# Designing an antibody against bovine uteroglobin

The target is uteroglobin, a small secreted protein, from Bos taurus.

Target sequence: EVCPSLLYVLGNLIAGTPSSFEATLEPFSPDEDMKEATSQLKTLVDTLSPKAKDSMLELMMKIIQSPECA

The site is almost entirely helical. It draws on residues from Pro4 to Gly16, on Ala23 and Thr24, and on a stretch from Lys51 to Gln65 that mixes charged and nonpolar side chains. The binder is an antibody Fv.

Starting design: VH: QVQLQQSGPRLVRPSQTLSLTCAISGDSISSKYAAWSWIRQSPSRGLEWLGRTFYFRRWYNDYAVSVKSRITVNPDTSRNQFTLQLNSVTPEDTALYYCARGGESELPIFNGAFEYWGQGTLVTVSS VL: QSALTQPASVSGSPGQSITISCTGTSSNIGGYDVVNWYQQHPDKAPKVLLYEVNKRPSGVSSRFSGSKSGNTASLTISGLQAEDQADYHCSSLDDIPSWVFGGGTKLTVL

The predicted pose of the binder on its target:
Amino acid sequence: EVCPSLLYVLGNLIAGTPSSFEATLEPFSPDEDMKEATSQLKTLVDTLSPKAKDSMLELMMKIIQSPECA
Amino acid sequence: QVQLQQSGPRLVRPSQTLSLTCAISGDSISSKYAAWSWIRQSPSRGLEWLGRTFYFRRWYNDYAVSVKSRITVNPDTSRNQFTLQLNSVTPEDTALYYCARGGESELPIFNGAFEYWGQGTLVTVSS
Amino acid sequence: QSALTQPASVSGSPGQSITISCTGTSSNIGGYDVVNWYQQHPDKAPKVLLYEVNKRPSGVSSRFSGSKSGNTASLTISGLQAEDQADYHCSSLDDIPSWVFGGGTKLTVL
């Protein structure tokens, strides 16, 4: 079963702003190395084409509805 | 521009099924950025989200735990509408029922900013 | 009982500012920036005032603003007007996942 908080974090990684993505992590109290790593990841994800981002979101929906995650 | 028009009976006897329909104009029920919900309102419990349907490559449903065993929400793409079926009703199901469209997120599972509402249908469950 | 706690009523005078609170848990308000606020006049469907904590839909006055700290979200209405007299509801995404609402707040403008 996929945690709803993880889905929220991933959705904001793909489709959110840098600030909205950072905010999704705050409940988990990330240390400075974690914040830096996820910030670098967000920067890279933000260079993806709209088609690529849309495909990632569609795959994410398929994964969360699969028998493995239900 | 989006409009939601409700229809269905206003009096239902206990143990029967409550059925309501919400017709959509100005948008498609299959819209990628929309989720289609039923919400009810009563003096004792306030607003309660009951469930939804949405399309993201296929149809999905989510239902509130309190009604999950009794509820079905079905899309009808040919008529551009969706329905509520709530089985085995009791007087506690007496409420004002609304359909609503959520659509402020690119991921429909998180669409809960209900910007468009139907006109409301007061359903009384009584003998 | 409502999943989110709001005061039953608040009041203010024209021109004043008021704030309505909405308190939940880490499983809803604390965990997600998906808090919405609705205004409801008698015999009308709710109308969204704010979504995603502090975003205003087109056509909603800038007198309405929102914020969140920890498990508590707040709606602030500045420059109160007579037409602001209504019921106000908050909602949030919950871990289940589902949408949960507050019990509502009746605002009286005196």

Binder residues are marked heavy or light and numbered sequentially along each chain; unmarked residues belong to the target. Every structure and outcome here is computed, and none is measured at the bench. Each mutant is built on the best design so far, called the template.

1. The binder with heavy glutamate 106 to proline and light aspartate 94 to glutamate is predicted to bind less avidly than the template, the starting design. One replacement removes a charge and stiffens CDR-H3, while the other lengthens an acid in CDR-L3. Neither design docks reliably, so contacts cannot explain the result.

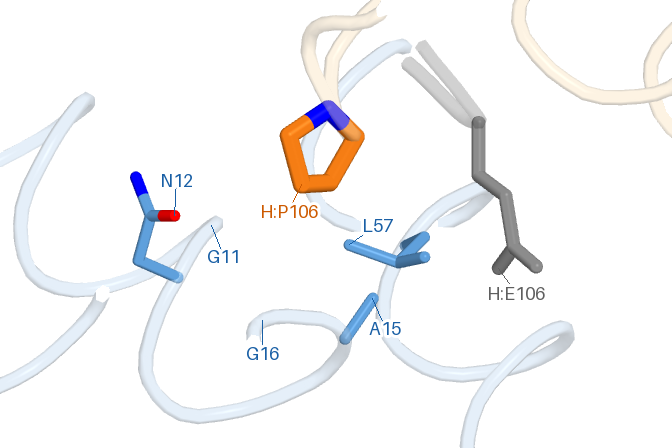
Heavy glutamate 106 to proline with target Asn12, Ala15 and Leu57; the old side chain is gray, the new one orange and the target blue. Each close-up shows one of several predicted models, with close polar atoms joined by dashes; the text counts only contacts that most of the models share.

2. Heavy phenylalanine 56 to arginine with light aspartate 95 to methionine brings a predicted loss of affinity. CDR-H2 trades an aromatic ring for a positive charge, and CDR-L3 trades an acid for a nonpolar chain. With the binder's placement still uncertain, neither can be blamed.

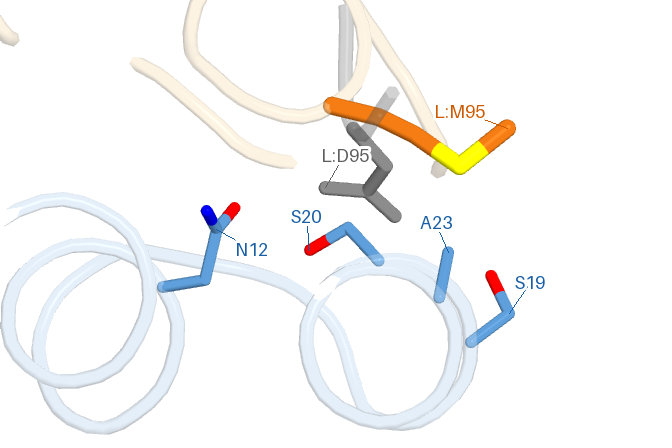
Light aspartate 95 to methionine with target Asn12, Ser20 and Ala23, the old binder overlaid on the new pose.

3. The mutant with heavy glutamate 106 to proline alone will probably bind more weakly than the template, by this prediction. Proline restricts the backbone of CDR-H3, but that yields no trustworthy complex. The starting design stays.

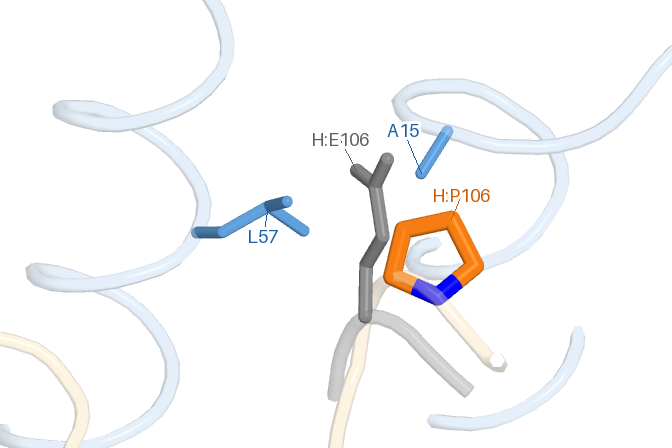
Heavy glutamate 106 to proline with target Ala15 and Leu57.

4. When heavy phenylalanine 56 to isoleucine and light glycine 30 to glutamine are introduced, predicted binding declines. Losing a ring in CDR-H2 or glycine's flexibility in CDR-L1 could matter, but there are no dependable contacts to judge by.

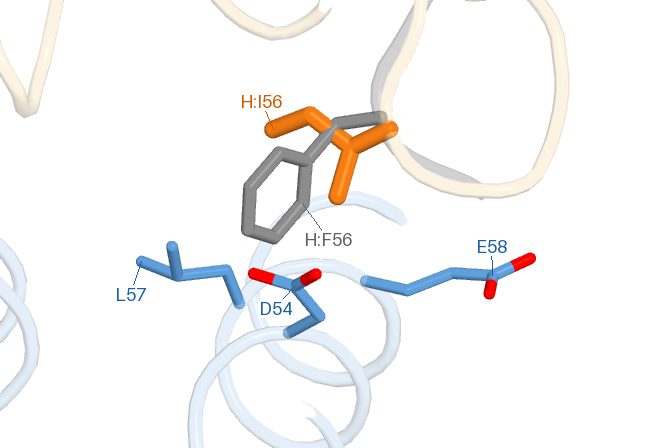
Heavy phenylalanine 56 to isoleucine with target Asp54, Leu57 and Glu58, the old binder overlaid on the new pose.

5. Against the template, the mutant with heavy glutamate 106 to proline and light aspartate 33 to asparagine wins on predicted affinity. A credible complex now appears, with heavy Pro106 resting on Ala15. In CDR-L1, light Asn33 hydrogen-bonds through its backbone to Tyr8 and also bonds to the backbone of Ala23. Since the proline alone is probably unfavorable, the gain points to the asparagine, perhaps because its amide can donate a hydrogen bond where aspartate cannot. Both replacements enter the template.

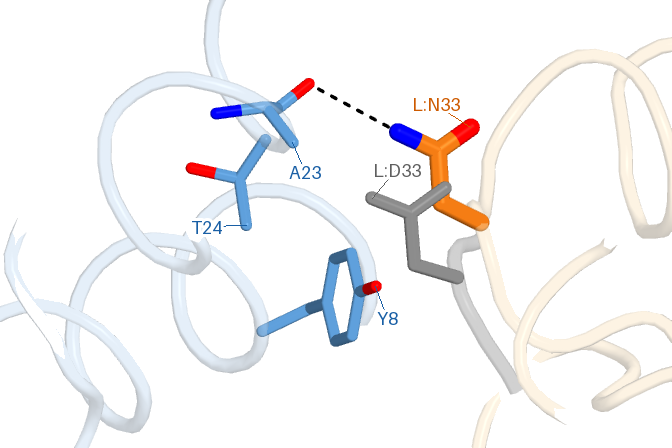
Light aspartate 33 to asparagine with target Tyr8, Ala23 and Thr24.

6. After heavy tyrosine 60 to methionine and light asparagine 33 to tyrosine, the binder is expected to bind more loosely. Heavy Met60, in CDR-H2, keeps the contacts with Met61 and Gln65. Light Tyr33 keeps the backbone bond to Tyr8 and leans on Tyr8 and Ala23, but loses the bond to Ala23. Elsewhere, light Tyr32 gains a bond to Ser5, while heavy Arg57 loses its bond to Ser55 and approaches the like-charged Lys62. The lost bonds and repulsion may outweigh the gains, and neither replacement is kept.

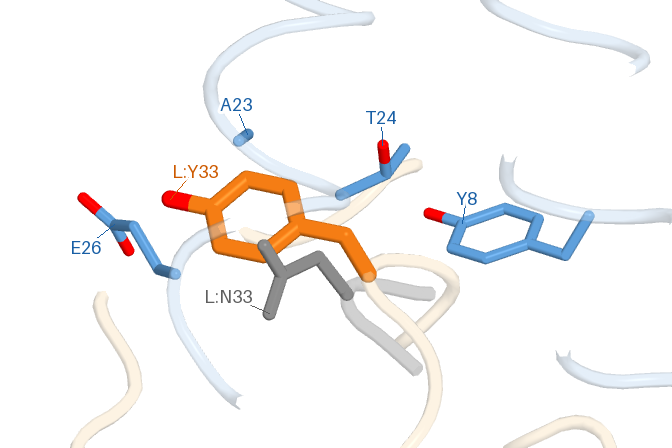
Light asparagine 33 to tyrosine with target Tyr8, Ala23 and Thr24.

7. The binder with light proline 97 to leucine and light tryptophan 99 to phenylalanine should, as modelled, bind more avidly than the template. Neither old CDR-L3 residue holds the target steadily, nor does light Phe99. Light Leu97, however, takes over Pro4 and Ile64 from light Ile96, and light Tyr32 and light Asp95 gain bonds to the target's backbone. Leucine plausibly suits this nonpolar patch, though its effect is not isolated. Both replacements are carried forward.

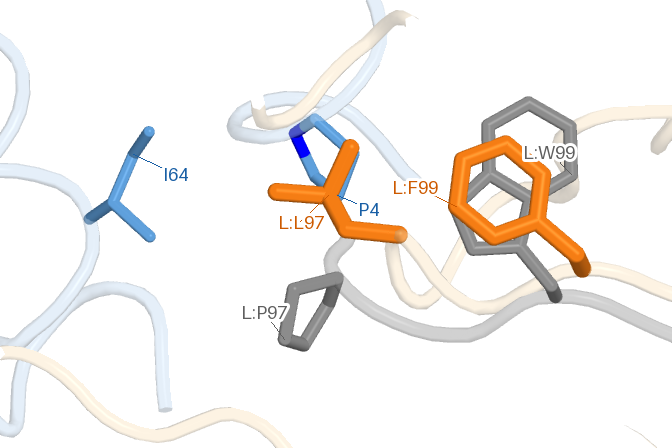
Light proline 97 to leucine and light tryptophan 99 to phenylalanine with target Pro4 and Ile64.

8. Heavy arginine 57 to lysine with light tyrosine 32 to arginine registers as a computed loss of affinity. In CDR-H2, heavy Arg57 has a salt bridge to Glu58 and a hydrogen bond to Ser55; lysine exchanges these for a bridge to Asp54. In CDR-L1, light Arg32 still meets Tyr8 but loses tyrosine's packing and hydrogen bond at Ser5. Either change could be responsible, and the template stands.

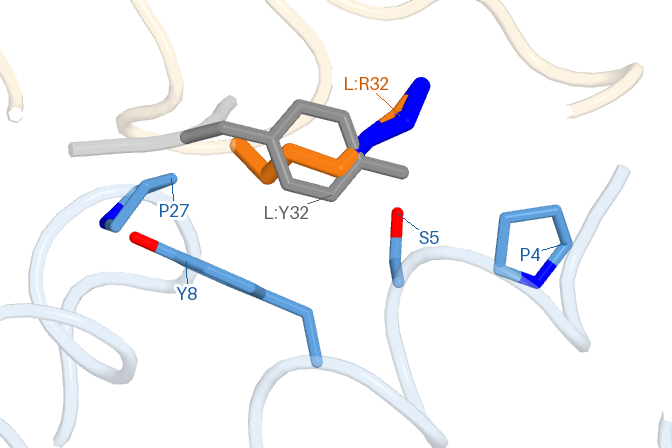
Light tyrosine 32 to arginine with target Pro4, Ser5 and Tyr8.

9. The mutant with heavy isoleucine 109 to phenylalanine and light asparagine 33 to aspartate is expected to show weaker binding than the template. The larger CDR-H3 side chain reaches beyond Met61 to Ile64 and Gln65, while heavy Leu107 leaves Asn12 and Ala15. Light Asp33 keeps the backbone bond to Tyr8 but loses the bond to Ala23. This again suggests that a donor belongs there, although the phenylalanine may share the blame. Both are dropped.

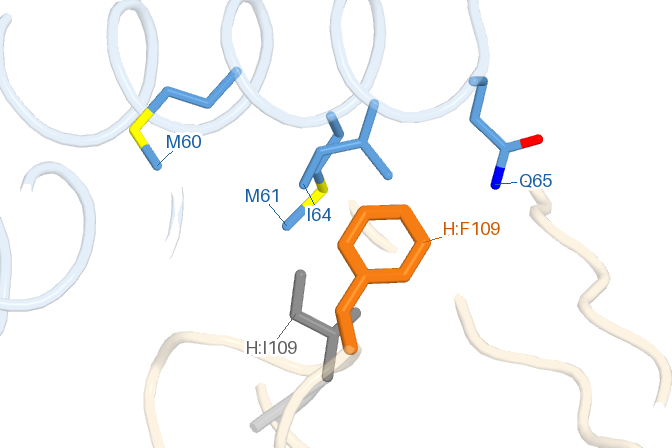
Heavy isoleucine 109 to phenylalanine with target Met61, Ile64 and Gln65.

10. When heavy arginine 57 to glycine and heavy arginine 58 to serine are introduced, predicted binding holds about steady. Heavy Gly57 only grazes Glu58, giving up the salt bridge and the contacts with Asp54 and Ser55. Heavy position 58 has no lasting contact either way. Exposed salt bridges compete with water and may be worth little, or a shift of heavy Leu107 toward Leu57 and Met61 may compensate. The template is unchanged.

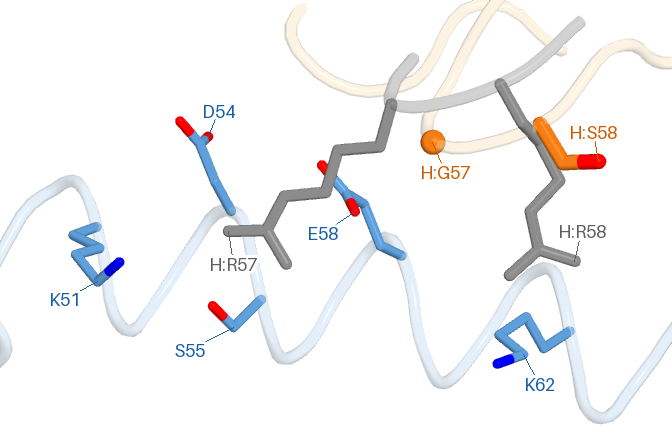
Heavy arginine 57 to glycine and heavy arginine 58 to serine with target Asp54, Ser55 and Glu58.

11. Against the template, the mutant with heavy glycine 102 to alanine and light aspartate 94 to threonine wins slightly on predicted affinity. These CDR-H3 and CDR-L3 positions have no stable hold on the target before or after, so contacts leave the small gain unexplained. Both replacements are kept.

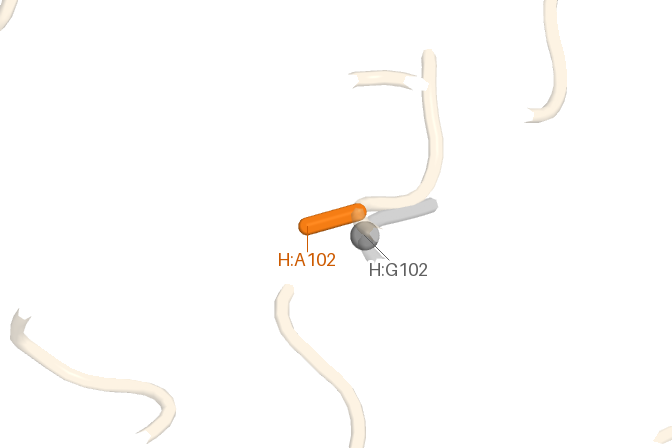
Heavy glycine 102 to alanine, with no target residue close enough to draw.

12. After light isoleucine 96 to asparagine, the binder is predicted to bind tighter, and it becomes the template. Neither residue engages the target consistently. With light Leu97 now covering Pro4 and Ile64, a polar neighbor may suit CDR-L3 better than an idle hydrophobic one, but no contact shows this.

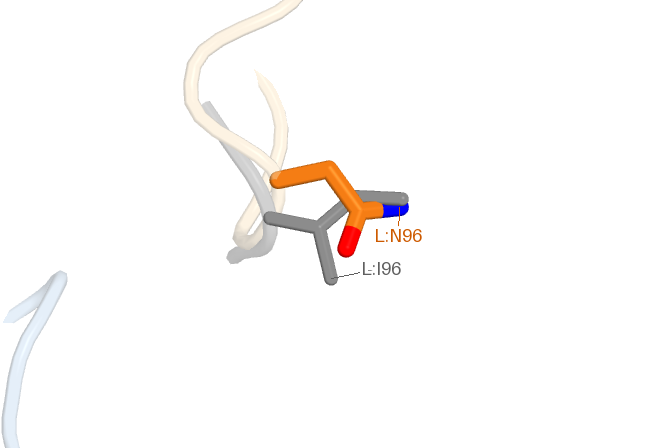
Light isoleucine 96 to asparagine, with no target residue near enough to show.

13. The binder with heavy alanine 102 to glycine and heavy isoleucine 109 to leucine is expected to bind about as avidly as the template. Heavy position 102 still lacks a steady partner. Heavy Ile109 lies against Ile64 in this template, whereas leucine meets Met61, possibly an even nonpolar trade. The bond from light Asn33 to Ala23 also disappears, so it seems dispensable here. Neither replacement is retained.

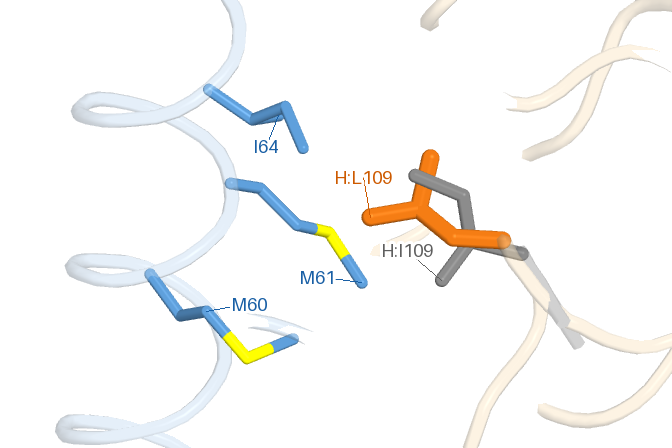
Heavy isoleucine 109 to leucine with target Met60, Met61 and Ile64.

14. Heavy tyrosine 60 to histidine with heavy phenylalanine 110 to tryptophan makes little difference to computed affinity. Heavy His60 keeps Met61 and Gln65 and adds a hydrogen bond to the latter. In CDR-H3, heavy Trp110 keeps Leu7 and Tyr8 but exchanges Met60 for Ile64. Contacts with Asp54 are lost, including the salt bridge from heavy Lys32, which may cancel any benefit. The template stays.

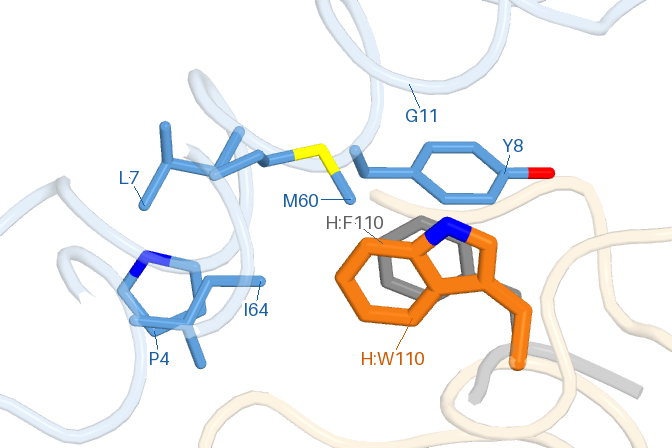
Heavy phenylalanine 110 to tryptophan with target Leu7, Tyr8, Met60 and Ile64.

15. The mutant with heavy isoleucine 109 to methionine, heavy glycine 112 to aspartate, heavy phenylalanine 114 to leucine and light asparagine 54 to serine is predicted to show stronger binding than the template. Heavy Met109 settles against Met60 and Met61, and heavy Phe110 picks up Ile64, the isoleucine's former partner. The other replaced positions, in CDR-H3 and CDR-L2, make no persistent contact before or after. Flexible methionine may fit this nonpolar surface better, but the credit belongs to the group, and all four are kept.

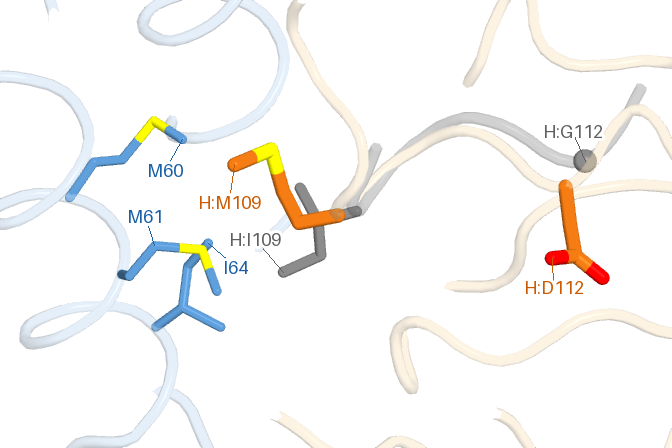
Heavy isoleucine 109 to methionine and heavy glycine 112 to aspartate with target Met60, Met61 and Ile64.

Mutant 15 is the best design overall and also carries the replacements from mutants 5, 7, 11 and 12. It is predicted to bind far better than the start, with moderate confidence in the modelled interface.

Final design: VH: QVQLQQSGPRLVRPSQTLSLTCAISGDSISSKYAAWSWIRQSPSRGLEWLGRTFYFRRWYNDYAVSVKSRITVNPDTSRNQFTLQLNSVTPEDTALYYCARAGESPLPMFNDALEYWGQGTLVTVSS VL: QSALTQPASVSGSPGQSITISCTGTSSNIGGYNVVNWYQQHPDKAPKVLLYEVSKRPSGVSSRFSGSKSGNTASLTISGLQAEDQADYHCSSLTDNLSFVFGGGTKLTVL

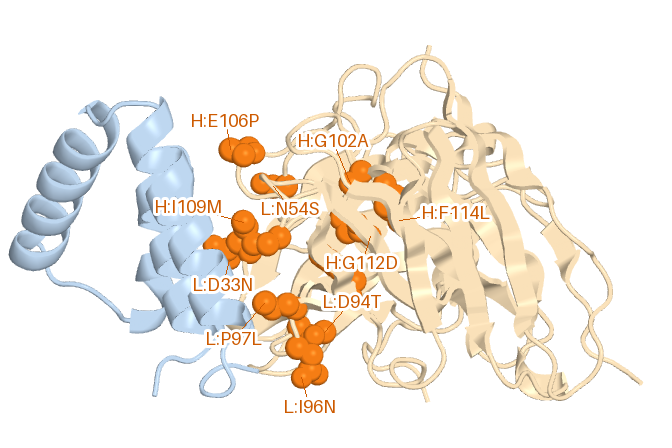
The whole final complex, with the target pale blue, the binder pale orange and side chains that differ from the start as orange spheres.

The predictions favor a largely nonpolar grip on this target's helices. In CDR-H3, heavy Leu107 covers Gly11, Asn12, Ala15 and Leu57, flexible heavy Met109 meets Met60 and Met61, and aromatic heavy Phe110 spans Tyr8, Met60 and Ile64. Light Leu97 and the rings of heavy Phe54, heavy Phe56 and heavy Tyr60 extend that surface. Around Ser5 and Tyr8, they favor tyrosine at light 32 and neutral asparagine at light 33, supported by light Val34. Heavy Lys32 and heavy Arg57 pair with Asp54 and Glu58, though the arginine appears expendable. Away from direct contact, light 96 does better as asparagine than as isoleucine.

The choices to avoid, each seen only alongside another change, are tyrosine or a return to aspartate at light 33, arginine at light 32, and loss of the ring at heavy 56. Extra bulk at heavy 109 or heavy 110 shows no predicted benefit in the pairings tried, even where it touches more of the target.